A lone phenylalanine was the only aromatic residue in the site addressed on large ribosomal subunit protein bL25 from Paenibacillus. The site also offered valines, prolines, arginines and exposed strand backbone. All structures and binding outcomes described here were computed, not measured.

Target sequence: MRLCFEAQSRVSMNRSRLKQLRQAGNLPCVVFGLEAASDMIQISSKQFGKWIRTGRSEIVDLNIDGNQKVPVMLKHVQRDPVTRDWVHADFLRVRMDEIIRMKVPLEFVGTPAGVTRGGVLSVQETHMEVEGLPGDIPATIAVDVSQMEVGESLLFDQLPKPDNAVLVPLADEIVASIVLPRK

Starting minibinder, 69 residues: GPPKFLIVFDRNEDPKLPGLKYEISVWLLQADGSWKLMQIFQFAKRRDARAVLRLARRAVRRHRRRLAQ

Predicted structure:
Amino acid sequence: MRLCFEAQSRVSMNRSRLKQLRQAGNLPCVVFGLEAASDMIQISSKQFGKWIRTGRSEIVDLNIDGNQKVPVMLKHVQRDPVTRDWVHADFLRVRMDEIIRMKVPLEFVGTPAGVTRGGVLSVQETHMEVEGLPGDIPATIAVDVSQMEVGESLLFDQLPKPDNAVLVPLADEIVASIVLPRK
Amino acid sequence: GPPKFLIVFDRNEDPKLPGLKYEISVWLLQADGSWKLMQIFQFAKRRDARAVLRLARRAVRRHRRRLAQ
Repeated sequence: MRLCFEAQSRVSMNRSRLKQLRQAGNLPCVVFGLEAASDMIQISSKQFGKWIRTGRSEIVDLNIDGNQKVPVMLKHVQRDPVTRDWVHADFLRVRMDEIIRMKVPLEFVGTPAGVTRGGVLSVQETHMEVEGLPGDIPATIAVDVSQMEVGESLLFDQLPKPDNAVLVPLADEIVASIVLPRK
Repeated sequence: GPPKFLIVFDRNEDPKLPGLKYEISVWLLQADGSWKLMQIFQFAKRRDARAVLRLARRAVRRHRRRLAQ
């Protein structure tokens, strides 16, 4: 039912060995949480890249060394913006009865009304932190921007609220704005 | 030396996602060699994204010339 990645245990590696591992098509990862020692693993970078493009927050299984399935959520991923290569991923072990805090992607939908006047959607937040049980964390938060005009901002308080989870407030209230590019 | 900007154009190729498909991100190189995300723009149409991409690249070149004086 859940997606399952095949994972292999690895030893701690220096920068040169990690580079070789990535060049062989593998993504170094760390699995942590639930008061257990961290596990160093690797997964297929190609399979990870295909999955991450869905842009959804979800629980997946890691099948470590073919004999240990661990339910996890992606906590952090590092990508090189120059090469666009995936560098490292952190997975959080989860229990369905424990509250967690996860970043959930925002999906901005619709064409802003301000586009006809040369407006562009400027995104201040691509994700929102959501606190709740793993089963209650939404995969995405869809935000309709179709009515936004140049000079308007979308604020935290205007985001749709999940049913059984809590959005963590922003330090700055602005999520996105319609701006003119020459500013 | 002068600050280095990186402008990245991305296309989301997953047809099931309902969101805006085209994205431009602007990054600034930090002293420790890492890249800091400065701005993100999202677009429904590739044409609109490419127009902004050209403006952003021109602005970066203009800024670099001023600092080189």

Each candidate was made from the incumbent, the best design up to that point. Below, residues numbered up to 69 belong to the binder and all higher numbers to the target.

## Candidate 1

Phenylalanine was put in place of Trp35, a third-strand residue lying against the target's Pro81 and Val82. The predicted effect on binding, judged against the incumbent, was a large reduction. No reliable pose emerged, perhaps because the smaller ring covered the proline less well.

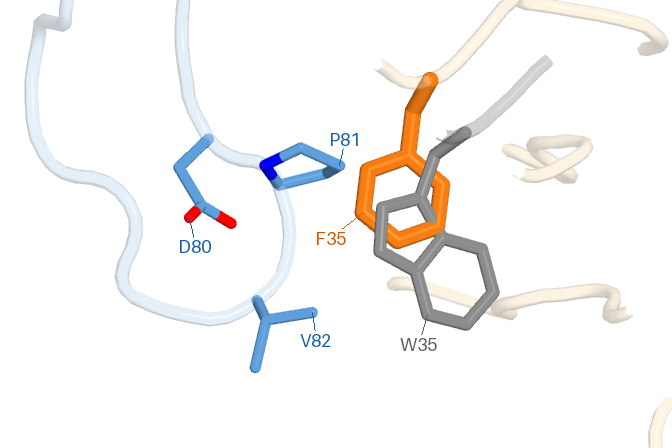
Phenylalanine in place of Trp35 near Asp80, Pro81 and Val82, with the old side chain gray, the new one orange and target residues blue. Here and below, any dashes link polar atoms that lie close in one sampled model; the discussion ignores those that don't recur across predictions.

## Candidate 2

Tyrosine was put in place of Phe41, which touched Val120 and Ser122 from the third strand. Incorporating it was predicted to leave affinity about the same, and the incumbent stayed. The ring still met Ser122, so its lost contact with Val120 appeared dispensable.

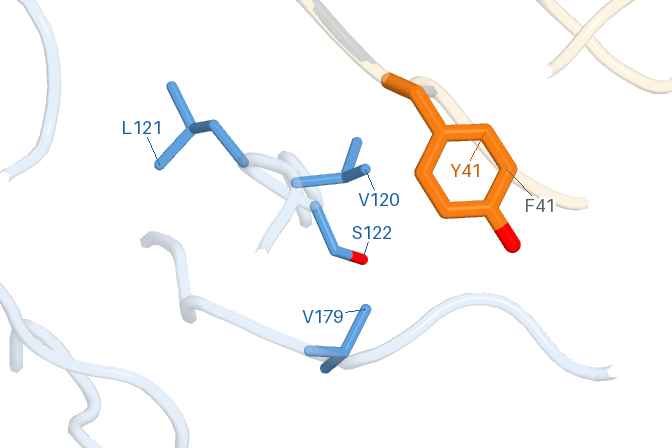
Tyrosine in place of Phe41, with Val120, Leu121, Ser122 and Val179.

## Candidate 3

This candidate had glycine in place of Leu6, aspartate in place of Asn12 and asparagine in place of Phe41. First-strand Leu6 had touched Pro81 and Val82, loop residue Asn12 nothing consistently, and Phe41 Val120 and Ser122. Binding was expected to be far weaker than the incumbent's. The complex could not be modelled with confidence. Removing hydrophobic side chains was a plausible cause, though no edit was isolated.

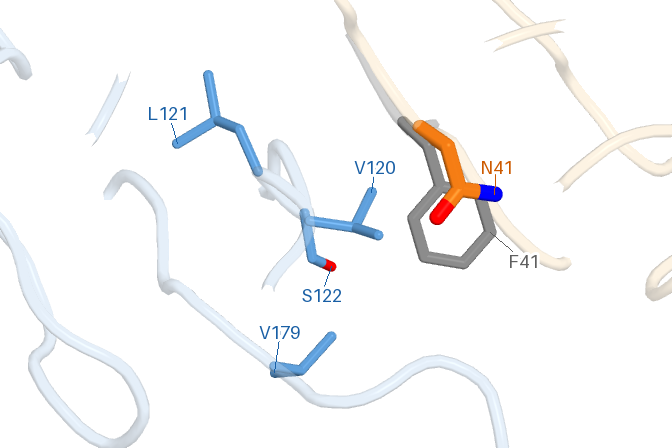
Asparagine in place of Phe41, overlaid on the earlier pose, with Val120, Leu121, Ser122 and Val179.

## Candidate 4

Tyrosine was put in place of Gln42, which touched Val123 and paired its third-strand backbone with Leu121. Computationally, this binder bound far more favorably than the incumbent and replaced it. Tyr42 kept the backbone hydrogen bond and lay against both Leu121 and Val123, whose nonpolar surfaces probably suited a ring better than an amide. The pose also shifted: Lys16 reached Val109 and formed a salt bridge with Glu107, while Ile40 stopped packing against Val123.

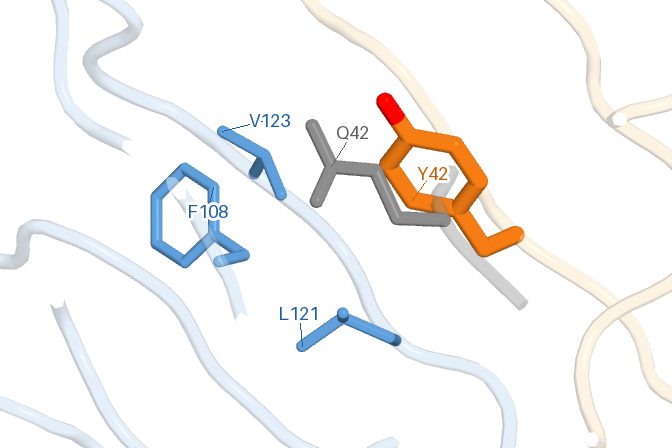
Tyrosine in place of Gln42, with Phe108, Leu121 and Val123.

## Candidate 5

The edits were serine in place of Trp27, which rested on Pro81 from the second strand, and tyrosine in place of Ala44, a loop residue grazing Val115. Their predicted effect was a large reduction in binding. No dependable pose was found. Uncovering Pro81 or crowding the loop could each have been responsible.

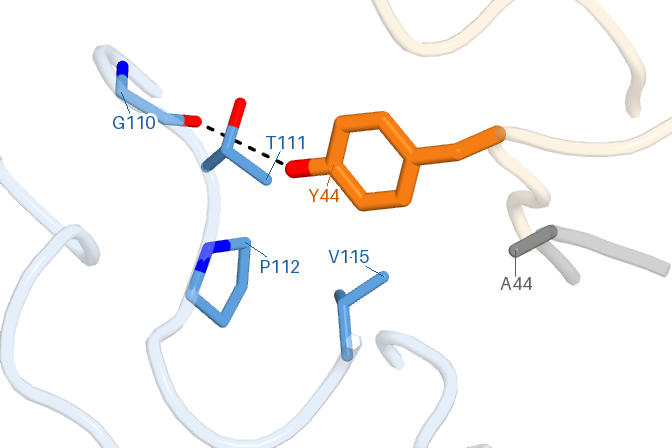
Tyrosine in place of Ala44, with Gly110, Thr111, Pro112 and Val115.

## Candidate 6

The third strand received aspartate in place of Met38, which brushed Gln124, and lysine in place of Phe43, which packed against Val120. Incorporating both was predicted to reduce affinity sharply. Asp38 made no lasting contact, Lys43 hardly reached Val120, and Val8 left Pro81. New contacts elsewhere did not compensate. A charge beside the nonpolar valine was likely unfavorable, but Asp38 may have contributed.

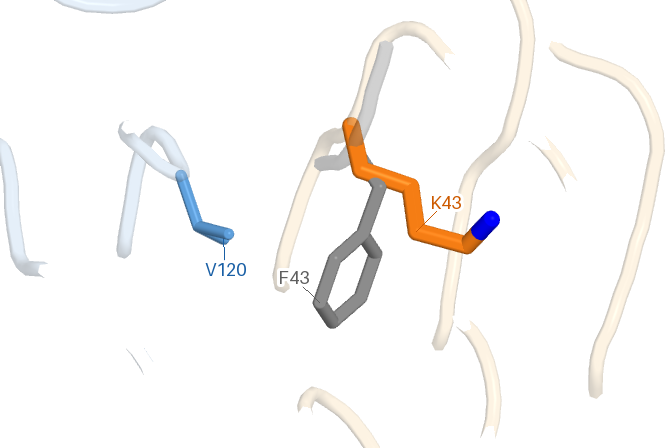
Lysine in place of Phe43, with Val120.

## Candidate 7

Proline was put in place of Arg11, a first-strand residue that only skimmed Arg84. Binding was expected to be on par with the incumbent's, and the edit was not kept. Pro11 had no persistent contact, suggesting that the arginine had contributed little.

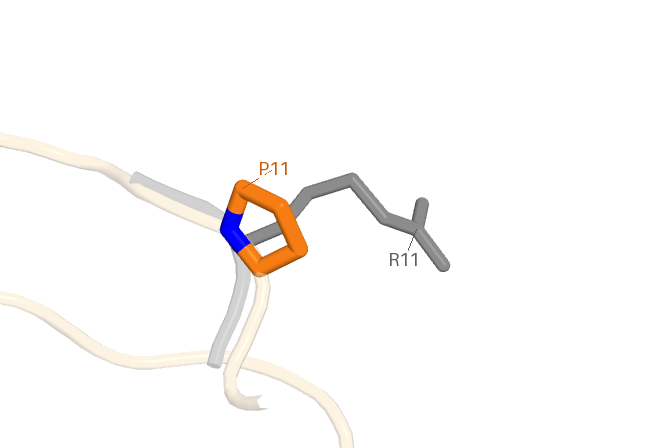
Proline in place of Arg11, with no target residue close enough to draw.

## Candidate 8

Tryptophan was put in place of Tyr42, which contacted Leu121 and Val123. Computationally, the variant bound comparably to the incumbent, so tyrosine remained. Trp42 preserved those contacts and the backbone bond, and also reached Phe108. Either ring apparently covered enough of this patch.

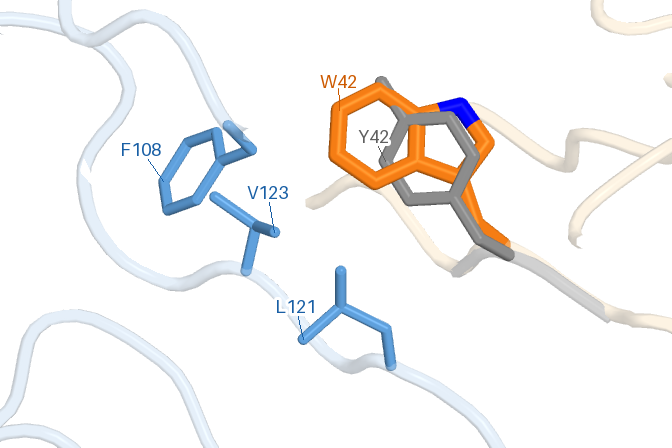
Tryptophan in place of Tyr42, with Phe108, Leu121 and Val123.

## Candidate 9

This candidate had threonine in place of Leu20, a loop residue against Pro112 and Leu121, and proline in place of Leu55, a helix residue just reaching Arg182. The modelled effect on binding was a large reduction. The pose became uncertain. Threonine offers less nonpolar surface and proline tends to break helices, so either edit might have been the cause.

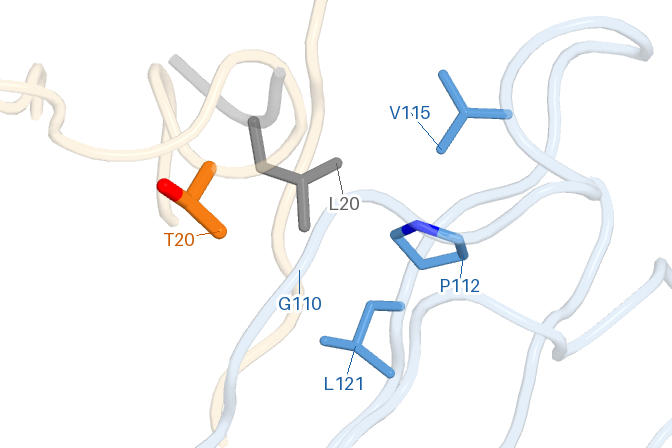
Threonine in place of Leu20, overlaid on the earlier pose, with Gly110, Pro112, Val115 and Leu121.

## Candidate 10

The edits were asparagine in place of Leu17, leucine in place of Phe43 and serine in place of Ala44. Leu17 had touched Phe108 and Val109 from a loop, Phe43 had touched Val120, and Ala44 had grazed Val115. Incorporating them was predicted to boost affinity, and this became the incumbent.

Asn17 hydrogen-bonded to the backbone of Phe108 and Gly110, while Leu43 and Ser44 kept their predecessors' contacts. The binder's helix gained contacts with Pro181 and Val120, although Leu6 left Val82 and Phe41 left Val120. Closer seating of the helix may have helped, but this candidate could not apportion credit.

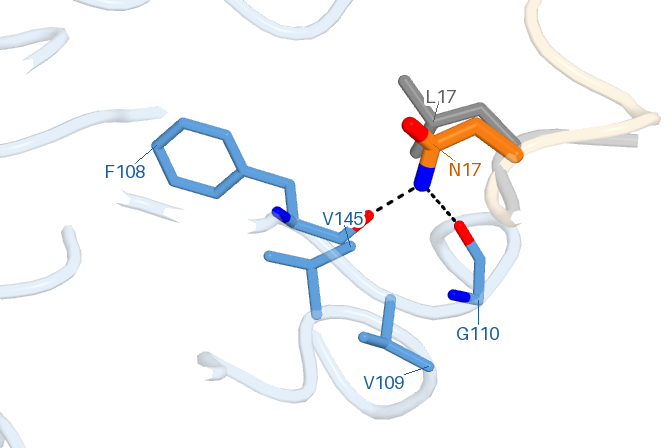
Asparagine in place of Leu17, with Phe108, Val109, Gly110 and Val145.

## Candidate 11

Phenylalanine was restored in place of Leu43, which sat against Val120. Binding was expected to be far weaker than the incumbent's. The ring still met Val120, and Leu6 and Gln39 gained contacts, but Ala51 left Pro181 and the loop lost backbone hydrogen bonds to Gly110 and Thr111. In this background, the smaller leucine seemed to let both helix and loop settle onto the target.

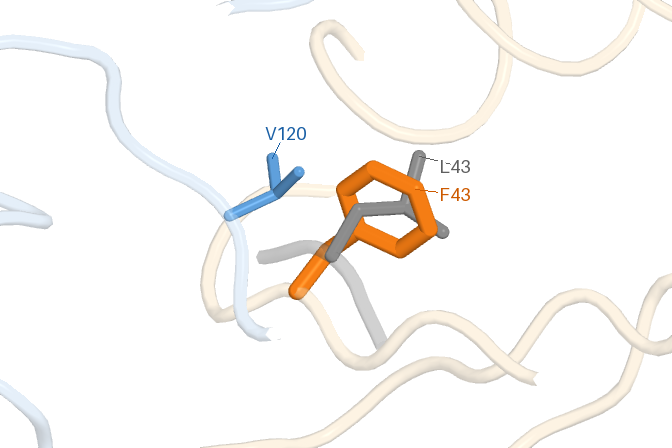
Phenylalanine in place of Leu43, with Val120.

## Candidate 12

This candidate had tryptophan in place of Leu6, asparagine in place of Lys16 and tryptophan in place of Tyr42. Leu6 had touched Pro81, loop residue Lys16 had bonded to Glu107 and Gly110, and Tyr42 had covered Leu121 and Val123. Computationally, it bound unfavorably compared with the incumbent. Trp6 met Val82 instead of Pro81, and Asn16 touched Val109 and kept the Gly110 backbone bond but lacked the salt bridge. Trp42 again reached Phe108 and had earlier been neutral, which pointed toward the other edits.

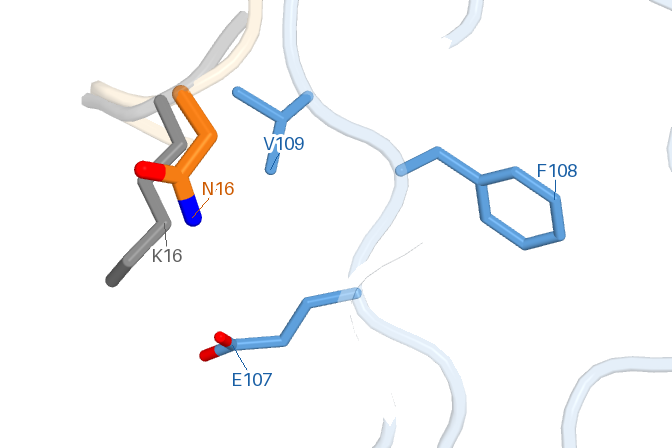
Asparagine in place of Lys16, with Glu107, Phe108 and Val109.

## Candidate 13

The loop received asparagine in place of Asp14, which had no stable contact, and leucine in place of Asn17, which bonded to the backbone of Phe108 and Gly110. The predicted effect on binding was an improvement, and both edits were carried forward. Asn14 now bonded to the Phe108 backbone, Leu17 packed against Phe108, Val109 and Leu121, and Glu13 gained salt bridges with Arg79 and Arg84. The pair plausibly worked by supplying a hydrogen bond and nonpolar cover together.

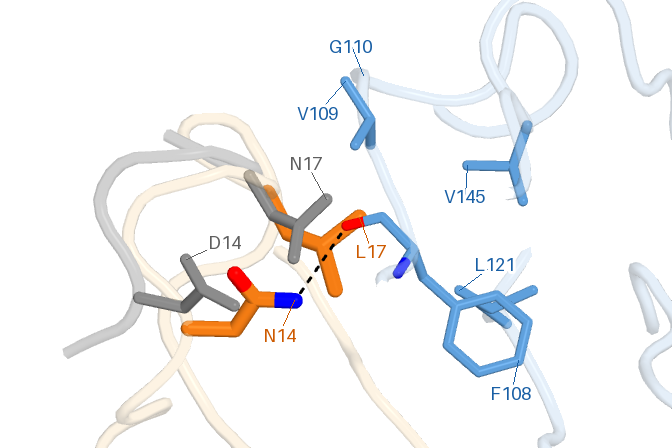
Asparagine in place of Asp14 and leucine in place of Asn17, with Phe108, Val109, Gly110 and Leu121.

## Candidate 14

Isoleucine was put in place of Arg11, whose backbone now hydrogen-bonded to Arg84. Incorporating it was predicted not to alter affinity appreciably, and the incumbent stood. The bond persisted, presumably because it did not require a particular side chain.

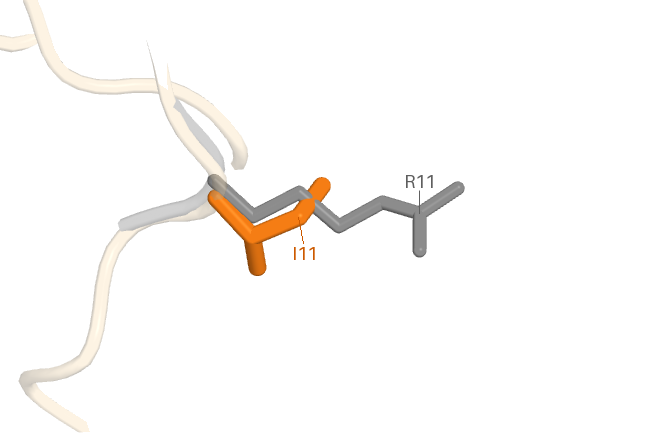
Isoleucine in place of Arg11, with no target residue near enough to show.

## Candidate 15

The first strand received isoleucine in place of Leu6, which touched Pro81, and tyrosine in place of Arg11, with its backbone bond to Arg84. Expected binding was on par with the incumbent's, and neither edit was retained. Both interactions survived, consistent with a conservative swap at position 6 and a tolerant position 11.

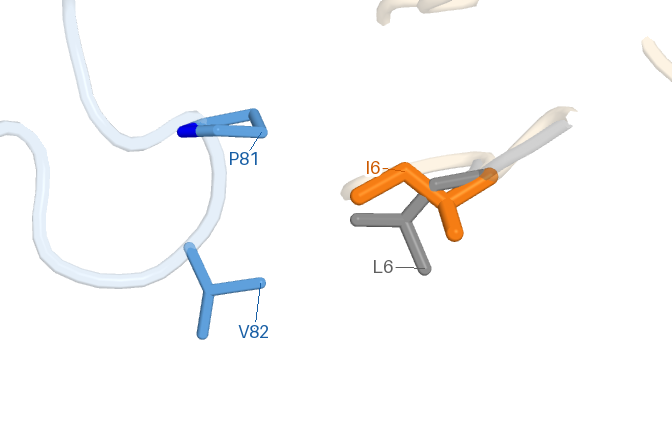
Isoleucine in place of Leu6, with Pro81 and Val82.

## Candidate 16

Leucine was put in place of Asp48, a helix residue without a regular target partner. Computationally, this binder bound comparably to the incumbent and was set aside. Leu48 only brushed Gly118, probably burying too little surface to matter.

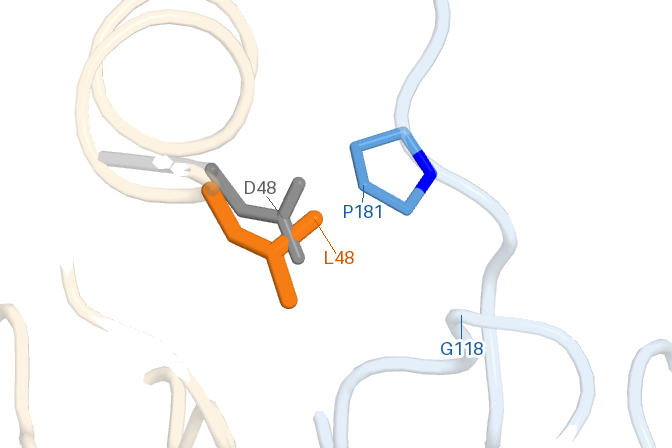
Leucine in place of Asp48, with Gly118 and Pro181.

## Candidate 17

The edits were isoleucine in place of Leu17, which touched Phe108, Val109 and Leu121, and phenylalanine in place of Leu37, which met Thr126 from the third strand. The predicted effect on binding was a reduction. Phe37 still met Thr126, but Ile17 retained only Phe108, and the hydrogen bonds from Asn14 to Phe108 and Lys16 to Gly110 disappeared. Isoleucine's branching near the backbone may have displaced the loop, although Phe37 could not be excluded.

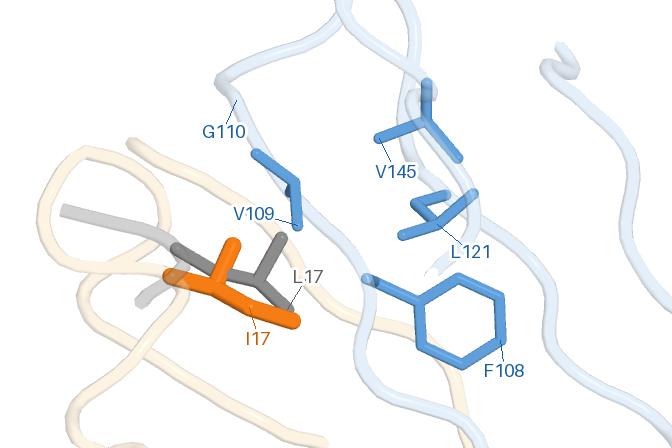
Isoleucine in place of Leu17, with Phe108, Val109, Gly110 and Leu121.

## Final design and site preferences

Candidate 13 was the best overall, with a confidently modelled interface and predicted binding far stronger than the starting design's. It carried asparagine in place of Asp14, tyrosine in place of Gln42, leucine in place of Phe43 and serine in place of Ala44.

Final sequence: GPPKFLIVFDRNENPKLPGLKYEISVWLLQADGSWKLMQIFYLSKRRDARAVLRLARRAVRRHRRRLAQ

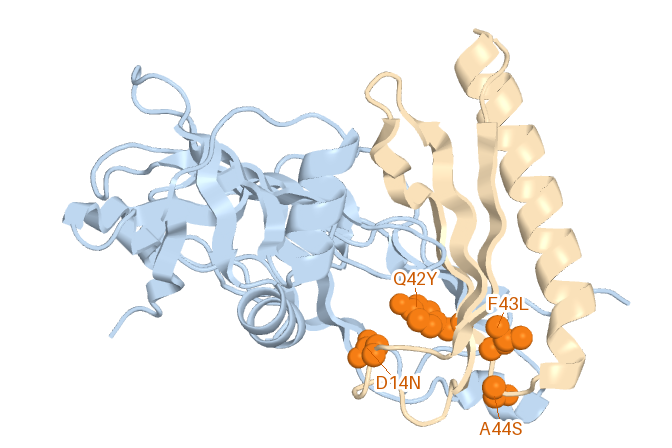
The final complex, with the target pale blue, the binder pale orange and side chains differing from the start as orange spheres.

The predictions favored a binder strand paired with the target's Leu121 and Val123, carrying tyrosine or tryptophan at position 42 and leucine at 43 against Val120. Around Pro81 they favored tryptophan at 35, the clearest requirement there, alongside Trp27 and leucine or isoleucine at 6. The preferred loop combined Asn14 for the Phe108 backbone, Lys16 for Glu107, and leucines at 17 and 20 for nonpolar cover, although these were tested only in combinations. Acidic side chains faced Arg79 and Arg84, and the helix rested on Pro181. Positions 11 and 48 tolerated the changes tried, and 41 accepted either phenylalanine or tyrosine.

The predictions disfavored phenylalanine at 35 and, in the later background, at 43. Less certainly, they argued against small or polar replacements at 6, 20, 27 and 41, charge at 38 or 43, bulk at 44, isoleucine at 17, loss of Lys16 and proline at 55 in the helix.